The target is a polysaccharide biosynthesis protein from Kurthia.

Target sequence: MPVKLVNTIRTKKGFGEAVAQRFATPKSVASAQGFIRMEVLINEKNHDYDEVKICTNWDTKSDFNAWFTSEEAVNTHKRVAKEEDSPMLGNDVSIYEVKYEHYPAVPAK

Starting minibinder: SEVEALERVEKRLLKAMTPKVFRRFRKKLRRIRRLLKRVKELQKEVEKAPDDEESKELRKEFEKELDEYLKDLVEIYFPIFYNPN

Folding the sequences together gives this model.
Amino acid sequence: MPVKLVNTIRTKKGFGEAVAQRFATPKSVASAQGFIRMEVLINEKNHDYDEVKICTNWDTKSDFNAWFTSEEAVNTHKRVAKEEDSPMLGNDVSIYEVKYEHYPAVPAK
Amino acid sequence: SEVEALERVEKRLLKAMTPKVFRRFRKKLRRIRRLLKRVKELQKEVEKAPDDEESKELRKEFEKELDEYLKDLVEIYFPIFYNPN
């Protein structure tokens, strides 16, 4: 069953773009078995914080788990700075089964 | 196994925490520890169970608890290992 993981991040006001840009170039995840796509969403309308959503789609939940626990994923984050220097105020993760997907119709000629 | 792989991630996460970060996530870490214990208990039961209707519900419960453990690990792992500065 395809799944979507949504990591919703709240940042200090003014830091949403900087946080989003850290995901502009996909790293090990782009080569992971079962990876479908990643979307990085930003919403700067709230006055108190910026919001960034990191959304990834996978063929199965086990495929995400395998990537998340792989040496490649772990090593990619090995040099990430300490939480103490983070512009991140908080985050939460949700996991969804993808029930339906729709694409643009291809018109007959 | 997926349980053992996730447990290794949890151990790395604990190793990386400063005292301030550990205190900040104290309640979530207690929940994660209880989830791991529950997941290991269910894994053991699933491995012994016959393939029948009652065991089907046991396997569903195992997958549900494993999902919660995964979700909590991803939530706390990200702020500890991600910092753009």
């Amino acid at each position: 069953m395809p799944v979507k993981l949504v990591n919703t991040i709240r940042t200090k006001k003014g830091f949403g773009e900087a946080v989003a840009q850290r995901f502009a170039t996909p790293k090990s995840v782009a080569s992971a078995q079962g990876f479908i796509r990643m979307e990085v969403l930003i919403n700067e309308k709230n006055h108190d914080y910026d919001e960034v959503k990191i959304c990834t789609n996978w063929d199965t939940k086990s495929d995400f788990n395998a990537w998340f626990t792989s040496e490649e994923a772990v090593n990619t984050h090995k040099r990430v700075a300490k939480e103490e220097d983070s512009p991140m105020l908080g985050n939460d993760v949700s996991i969804y089964e993808v029930k339906y997907e729709h694409y643009p119709a291809v018109p007959a000629k | 196994s997926e349980v053992e792989a996730l447990e290794r991630v949890e151990k790395r996460l604990l190793k990386a925490m400063t005292p301030k970060v550990f205190r900040r996530f104290r309640k979530k870490l207690r929940r994660i520890r209880r989830l791991l214990k529950r997941v290991k208990e269910l894994q053991k039961e699933v491995e012994k169970a016959p393939d029948d209707e009652e065991s089907k519900e046991l396997r569903k419960e195992f997958e549900k608890e494993l999902d919660e453990y995964l979700k909590d690990l991803v939530e706390i792992y990200f702020p500890i290992f991600y910092n753009p500065n």

All structures and binding effects described here are computer predictions, not measurements.

## Round 1: V9Y/P79H

In the binder's first helix, V9 rests on target F68 and T69; in its third, P79 meets target M88 and N91. Is V9Y/P79H predicted to make the binder engage the target more strongly?

Result: No, less strongly. Y9 adds contact with target V74 and a hydrogen bond to H77, but H79 only grazes M88. The lost packing may outweigh the gain, though either substitution could be responsible. The starting design remains the incumbent, the best design so far.

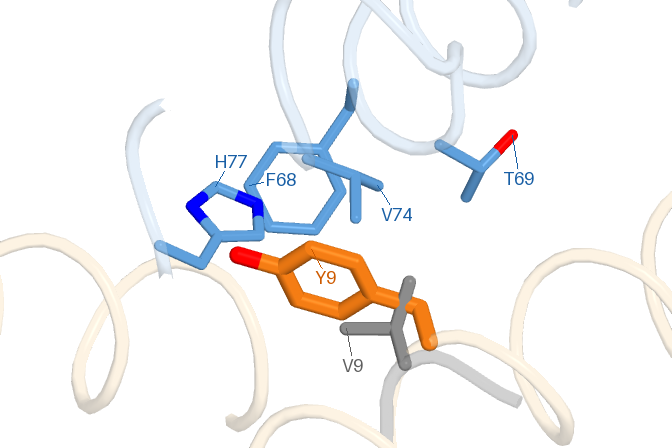
V9Y near target F68, T69, V74 and H77, with the old side chain gray, the new one orange and target residues blue. Throughout, dashed lines are the polar contacts of just the one model drawn; a bond that most other predictions lack is treated as absent in the text.

## Round 2: A5F/F78W

Binder A5, in the first helix, touches target T69, while F78, in the third, lies against target I9, F23 and M88. Is A5F/F78W likely to make the binder stickier?

Result: No, it is predicted to be far less sticky. F5 hardly reaches T69, and W78 trades the old partners for target N7 and I54. One or both sites may be unable to seat a larger side chain.

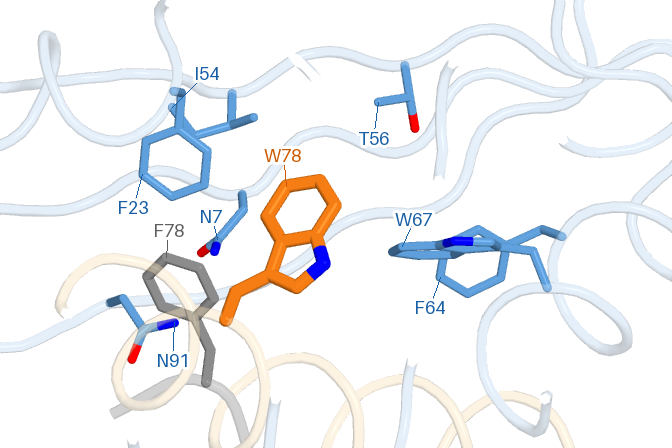
F78W amid target N7, F23, I54 and F64.

## Round 3: R12K

R12, in the binder's first helix, leans on target V74. Is R12K expected to improve, impair or maintain binding?

Result: It likely maintains binding. K12 keeps that contact, and a similarly long, positive side chain probably serves equally well. The incumbent keeps R12.

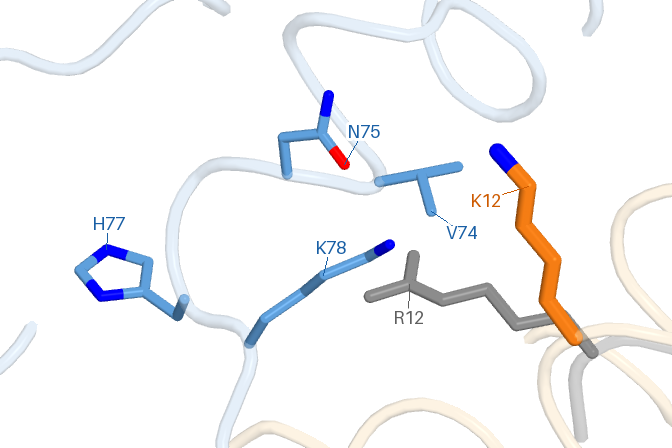
R12K beside target V74, N75, H77 and K78.

## Round 4: V74W

The binder's own V74, in the third helix, sits against a hydrophobic patch of target F64, F68 and V93. Will V74W strengthen predicted engagement?

Result: No, it weakens it. W74 keeps those partners and reaches target L5 and N7, but binder N83 loses its backbone hydrogen bond to target R22. Tryptophan may be too bulky to fit without disturbing the rest of the interface.

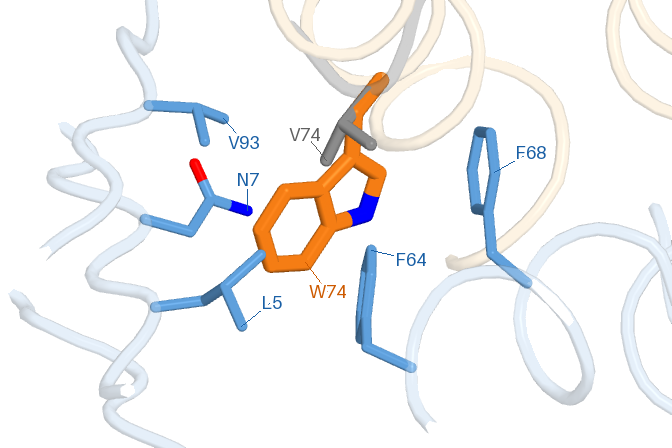
V74W against target L5, N7, F64, F68 and V93.

## Round 5: Y77F/P84A

Binder Y77, in the third helix, contacts target F68, and P84, in the terminal loop, contacts target R22 and P87. Is Y77F/P84A likely to make the binder stickier?

Result: No, predicted binding is about unchanged. F77 lies against target H77 instead, and A84 has no consistent partner. The tyrosine hydroxyl and the proline ring seem dispensable here, unless their effects cancel. Neither substitution is kept.

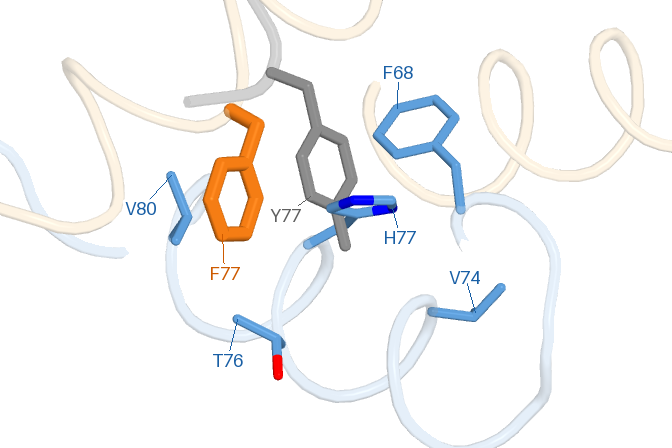
Y77F near target F68, V74, H77 and V80.

## Round 6: N83G

N83, in the binder's terminal loop, touches target A81 and makes a backbone hydrogen bond to target R22. Should N83G improve, impair or maintain predicted binding?

Result: It likely maintains it. G83 only brushes R22, but the binder shifts, bringing K20 and V21 of its second helix against target E84 and K82, respectively. These contacts may offset the loss. The incumbent stands.

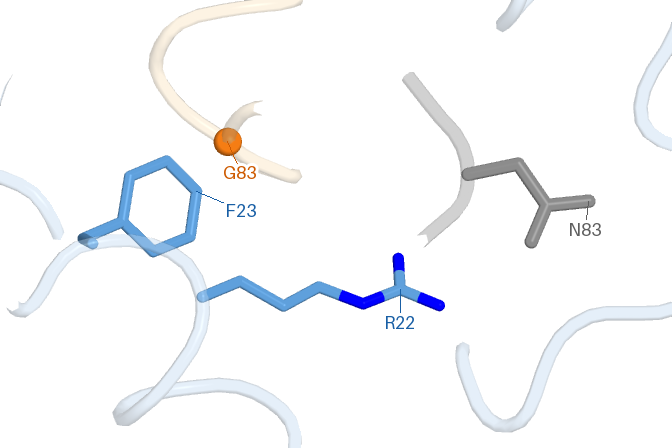
N83G near target R22 and F23, with the old binder laid onto the new pose.

## Round 7: P79W

Binder P79, late in the third helix, rests on target M88 and N91. Will P79W let the binder engage more strongly in the model?

Result: Yes, more strongly. W79 lies against target S86 and M88, and binder K20 and K71 pick up target E84 and I95, respectively. The broad indole ring probably covers this target loop better than proline can. P79W joins the incumbent.

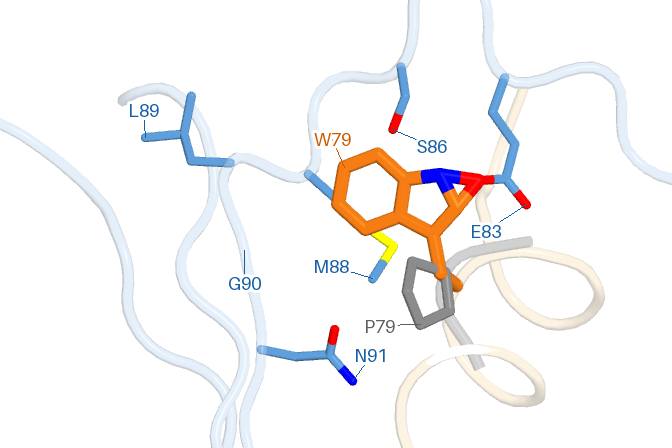
P79W alongside target E83, S86, M88 and N91.

## Round 8: I80L

Next along the binder's helix, I80 makes only glancing contact with target A81. Is I80L likely to make the binder stickier?

Result: Yes, it is predicted to be stickier. L80 settles on target V80, and its backbone hydrogen-bonds to that of A81. Binder T18 also gains a hydrogen bond to the backbone of target K82, and binder K20 a salt bridge to target E83. The gain may reflect closer seating of this whole loop more than leucine itself. I80L is carried forward.

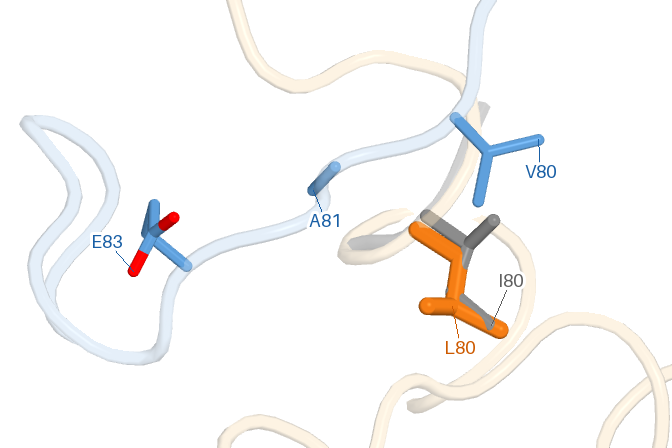
I80L beside target V80, A81 and E83.

## Round 9: V74M/F81L

Binder V74 contacts target F64, F68 and V93. Binder F81, near the end of the same helix, lies on target H77 and V80, with a backbone hydrogen bond to R22. Is V74M/F81L expected to improve, impair or maintain binding?

Result: It likely impairs binding severely. M74 keeps the valine's partners and adds target L5, whereas L81 retains only H77. Binder T18 and K20 also lose their bonds to the target loop. Removing the ring at 81 is a plausible cause, but the pair does not isolate it.

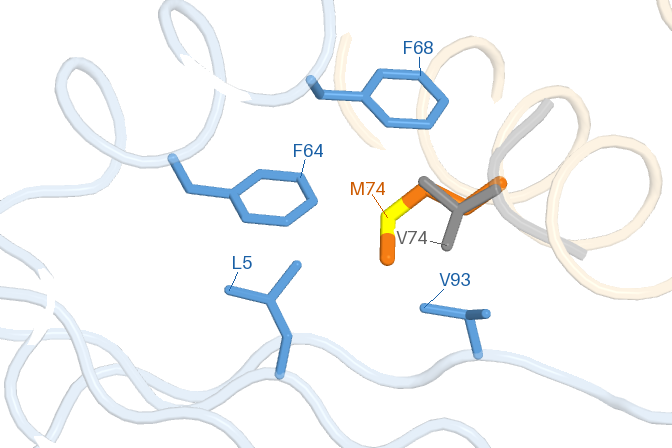
V74M against target L5, F64, F68 and V93.

## Round 10: E2L/A16L

In the binder's first helix, E2 hydrogen-bonds to target N65, and A16 just brushes target V80. Will E2L/A16L make predicted engagement stronger?

Result: Yes, stronger. L2 rests against N65, while L16 only skims target V74 and V80. Binder F78, F81 and P84 gain contacts with target N7, V74 and M88, respectively. The interface may settle more snugly, but neither leucine can be credited alone. Both enter the incumbent.

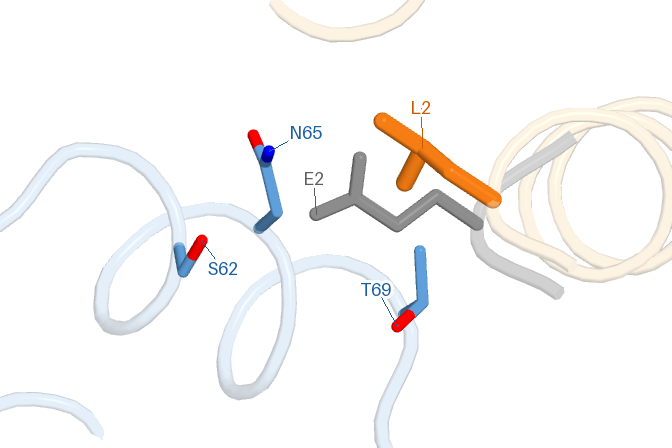
E2L near target S62, N65 and T69.

## Round 11: L70F/F81S

In the binder's third helix, L70 meets target F64 and F68, while F81 covers target V74, H77 and V80. Is L70F/F81S likely to make the binder stickier?

Result: No, it is predicted to be much less sticky. F70 adds target K61 and N65, but S81 offers only a hydrogen bond to H77, and the T18 and K20 bonds to the target loop disappear. Serine probably cannot replace the ring's nonpolar surface, though crowding by F70 could contribute.

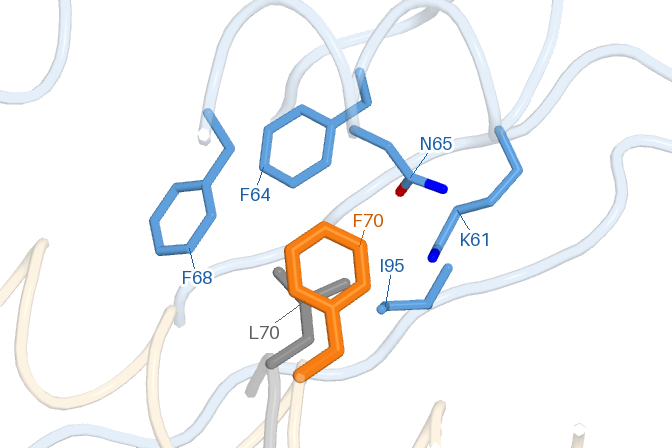
L70F among target K61, F64, N65 and F68.

## Round 12: E75Q/L80K

Binder E75 lies along target strand residues N91, D92 and V93, hydrogen-bonding to N91 and V93 despite the nearby negative charge of D92. Binder L80 holds target V80 and A81. Should E75Q/L80K improve, impair or maintain predicted binding?

Result: It likely impairs it greatly. Q75 preserves the strand contacts without the repulsion, but K80 scarcely reaches V80 or A81, and binder T18 and K20 again lose their bonds. A charge at a hydrophobic contact is the likelier culprit, although neither substitution is tested alone.

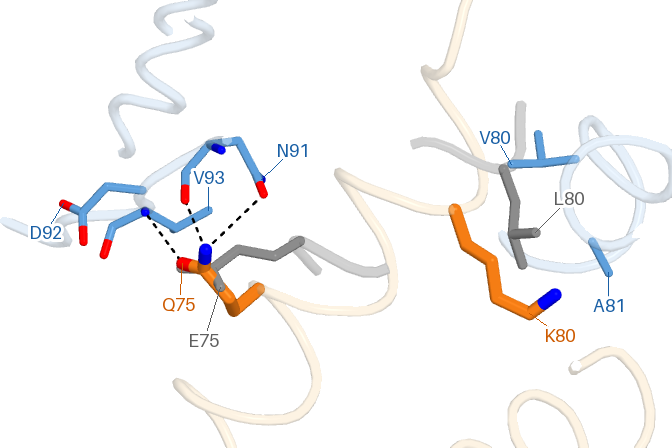
E75Q/L80K with target V80, A81, N91, D92 and V93.

## Round 13: Y82K

Y82, at the end of the binder's third helix, nestles against target R22, F23 and H77. Is Y82K predicted to make the binder engage more strongly?

Result: No, less strongly. The lysine leaves those partners for target S86 and M88, hydrogen-bonding to S86, and the T18 and K20 bonds are lost. A flexible, charged chain seems a poor replacement for a flat ring among these side chains.

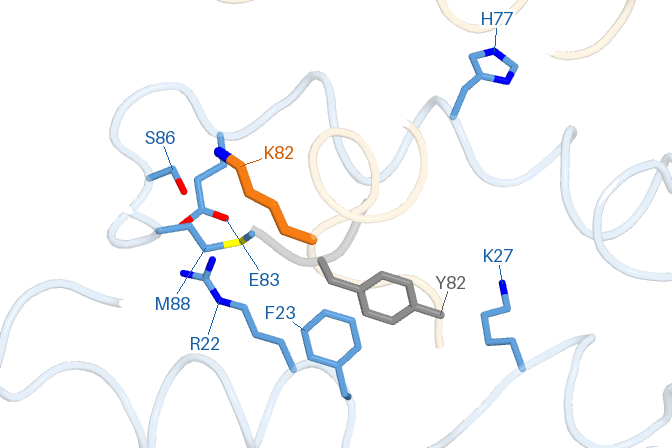
Y82K near target R22, F23, H77, S86 and M88.

## Round 14: L80I

Binder L80 rests on target V80 and shares a backbone hydrogen bond with target A81. Is L80I, a return to the starting residue, likely to make the binder stickier?

Result: No, predicted binding is about unchanged. I80 now makes both contacts too. Either branched hydrophobic residue appears adequate in this background, so leucine's advantage in round 8 may depend on context. L80 stays.

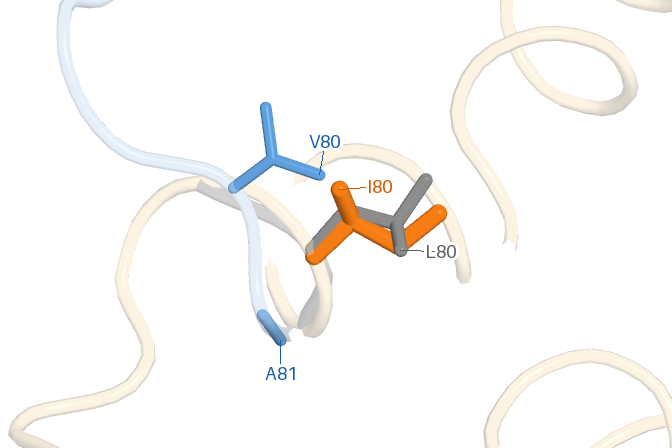
L80I beside target V80 and A81.

## Round 15: Y82D

Binder Y82 has target R22, F23 and H77 as its partners. Is Y82D expected to improve, impair or maintain binding?

Result: It likely impairs binding. D82 keeps F23 and hydrogen-bonds to target N7, but loses R22 and H77, and the T18 and K20 bonds seen in the incumbent go too. Since both charges fare worse, the missing aromatic ring is the simplest explanation.

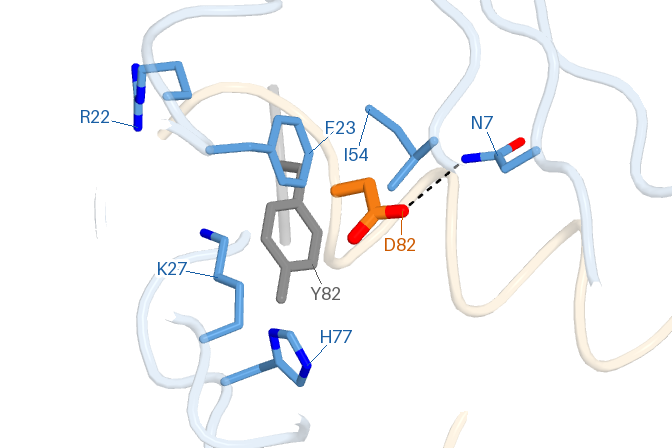
Y82D near target N7, R22, F23 and H77.

## Round 16: F81M

Binder F81 spreads over target V74, H77 and V80, and its backbone bonds to target R22. Will F81M strengthen predicted engagement?

Result: No, it weakens it. M81 only grazes target R22, V74 and T76, and binder T18 and K20 lose their hold on the loop. This single substitution suggests that the site needs a ring's shape as well as hydrophobicity, consistent with rounds 9 and 11.

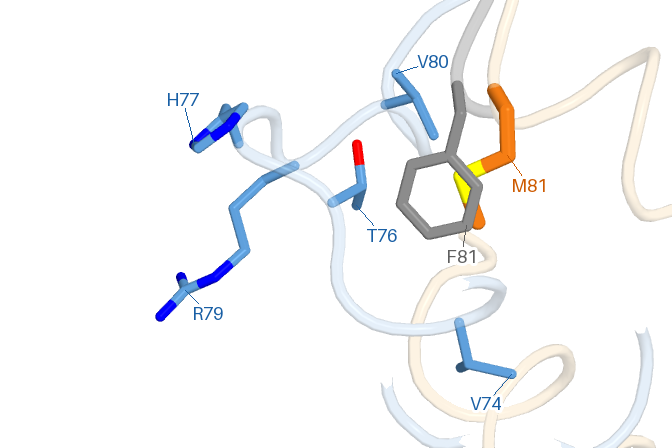
F81M among target V74, T76, H77 and V80.

## Round 17: E75T/W79T

Binder E75 runs along target N91, D92 and V93. Binder W79 covers target A81, E84, S86 and M88, hydrogen-bonding to the M88 backbone. Is E75T/W79T likely to make the binder stickier?

Result: No, it is predicted to be far less sticky. Both threonines reach only N91, and the T18 and K20 bonds vanish. They are probably too short to span the strand and loop, though their shares of the loss cannot be separated.

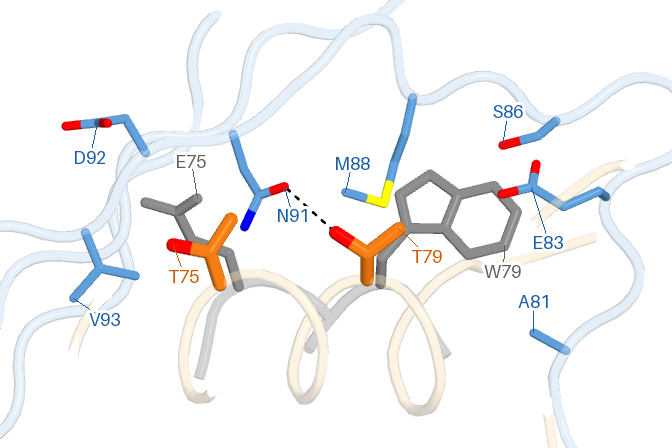
E75T/W79T with target A81, S86, M88, N91, D92 and V93.

## Round 18: V74F

Binder V74 sits on target F64, F68 and V93. Should V74F improve, impair or maintain predicted binding?

Result: It likely maintains it. F74 adds target L5 and W67, but binder R24 and W79 lose hydrogen bonds to the backbones of target L89 and M88, respectively. The gains and losses may balance. The incumbent keeps valine.

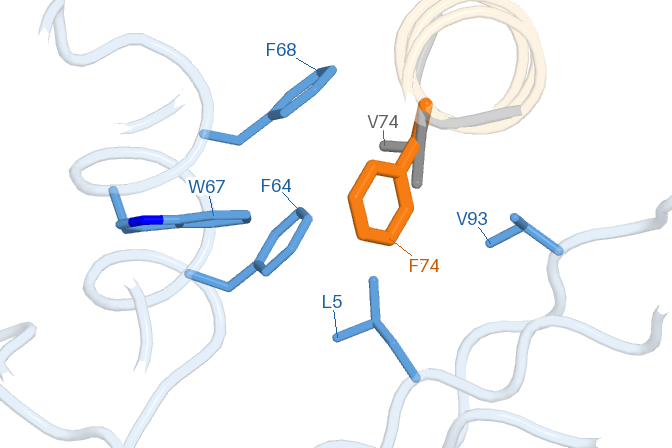
V74F against target L5, F64, W67, F68 and V93.

## What the predictions favor

The best design carries E2L/A16L/P79W/I80L and is predicted to bind far better than the start, with a confidently modelled interface.

Final sequence: SLVEALERVEKRLLKLMTPKVFRRFRKKLRRIRRLLKRVKELQKEVEKAPDDEESKELRKEFEKELDEYLKDLVEIYFWLFYNPN

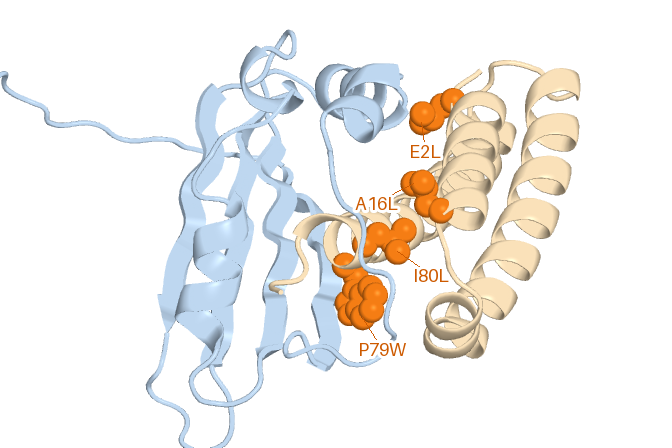
The final complex, with the target pale blue, the binder pale orange and side chains that differ from the start as orange spheres.

The predictions favor nonpolar cover for the target's F64, F68 and V93 patch, supplied by binder L6, V9, L70, L73 and V74. At binder position 74, valine suffices, phenylalanine is tolerated and tryptophan is best avoided. Leucines at 2 and 16 help as a pair, while positions 12, 77, 83 and 84 accept the substitutions tried.

The clearest preferences lie at the end of the binder's third helix: tryptophan at 79 against the target loop around S86 and M88, leucine or isoleucine at 80 on target V80, phenylalanine at 81 over target V74, H77 and V80, and tyrosine at 82 against target R22 and F23. With less certainty, the models favor keeping F78 and a long polar side chain at 75 along target N91 to V93.

Avoid giving up the rings at 81 and 82 and, judging from paired substitutions, shrinking 79 or putting lysine at 80. These changes all come with the loss of binder T18 and K20 bonds to target K82 and E83, suggesting that the aromatic and hydrophobic cluster also helps hold that loop against the binder.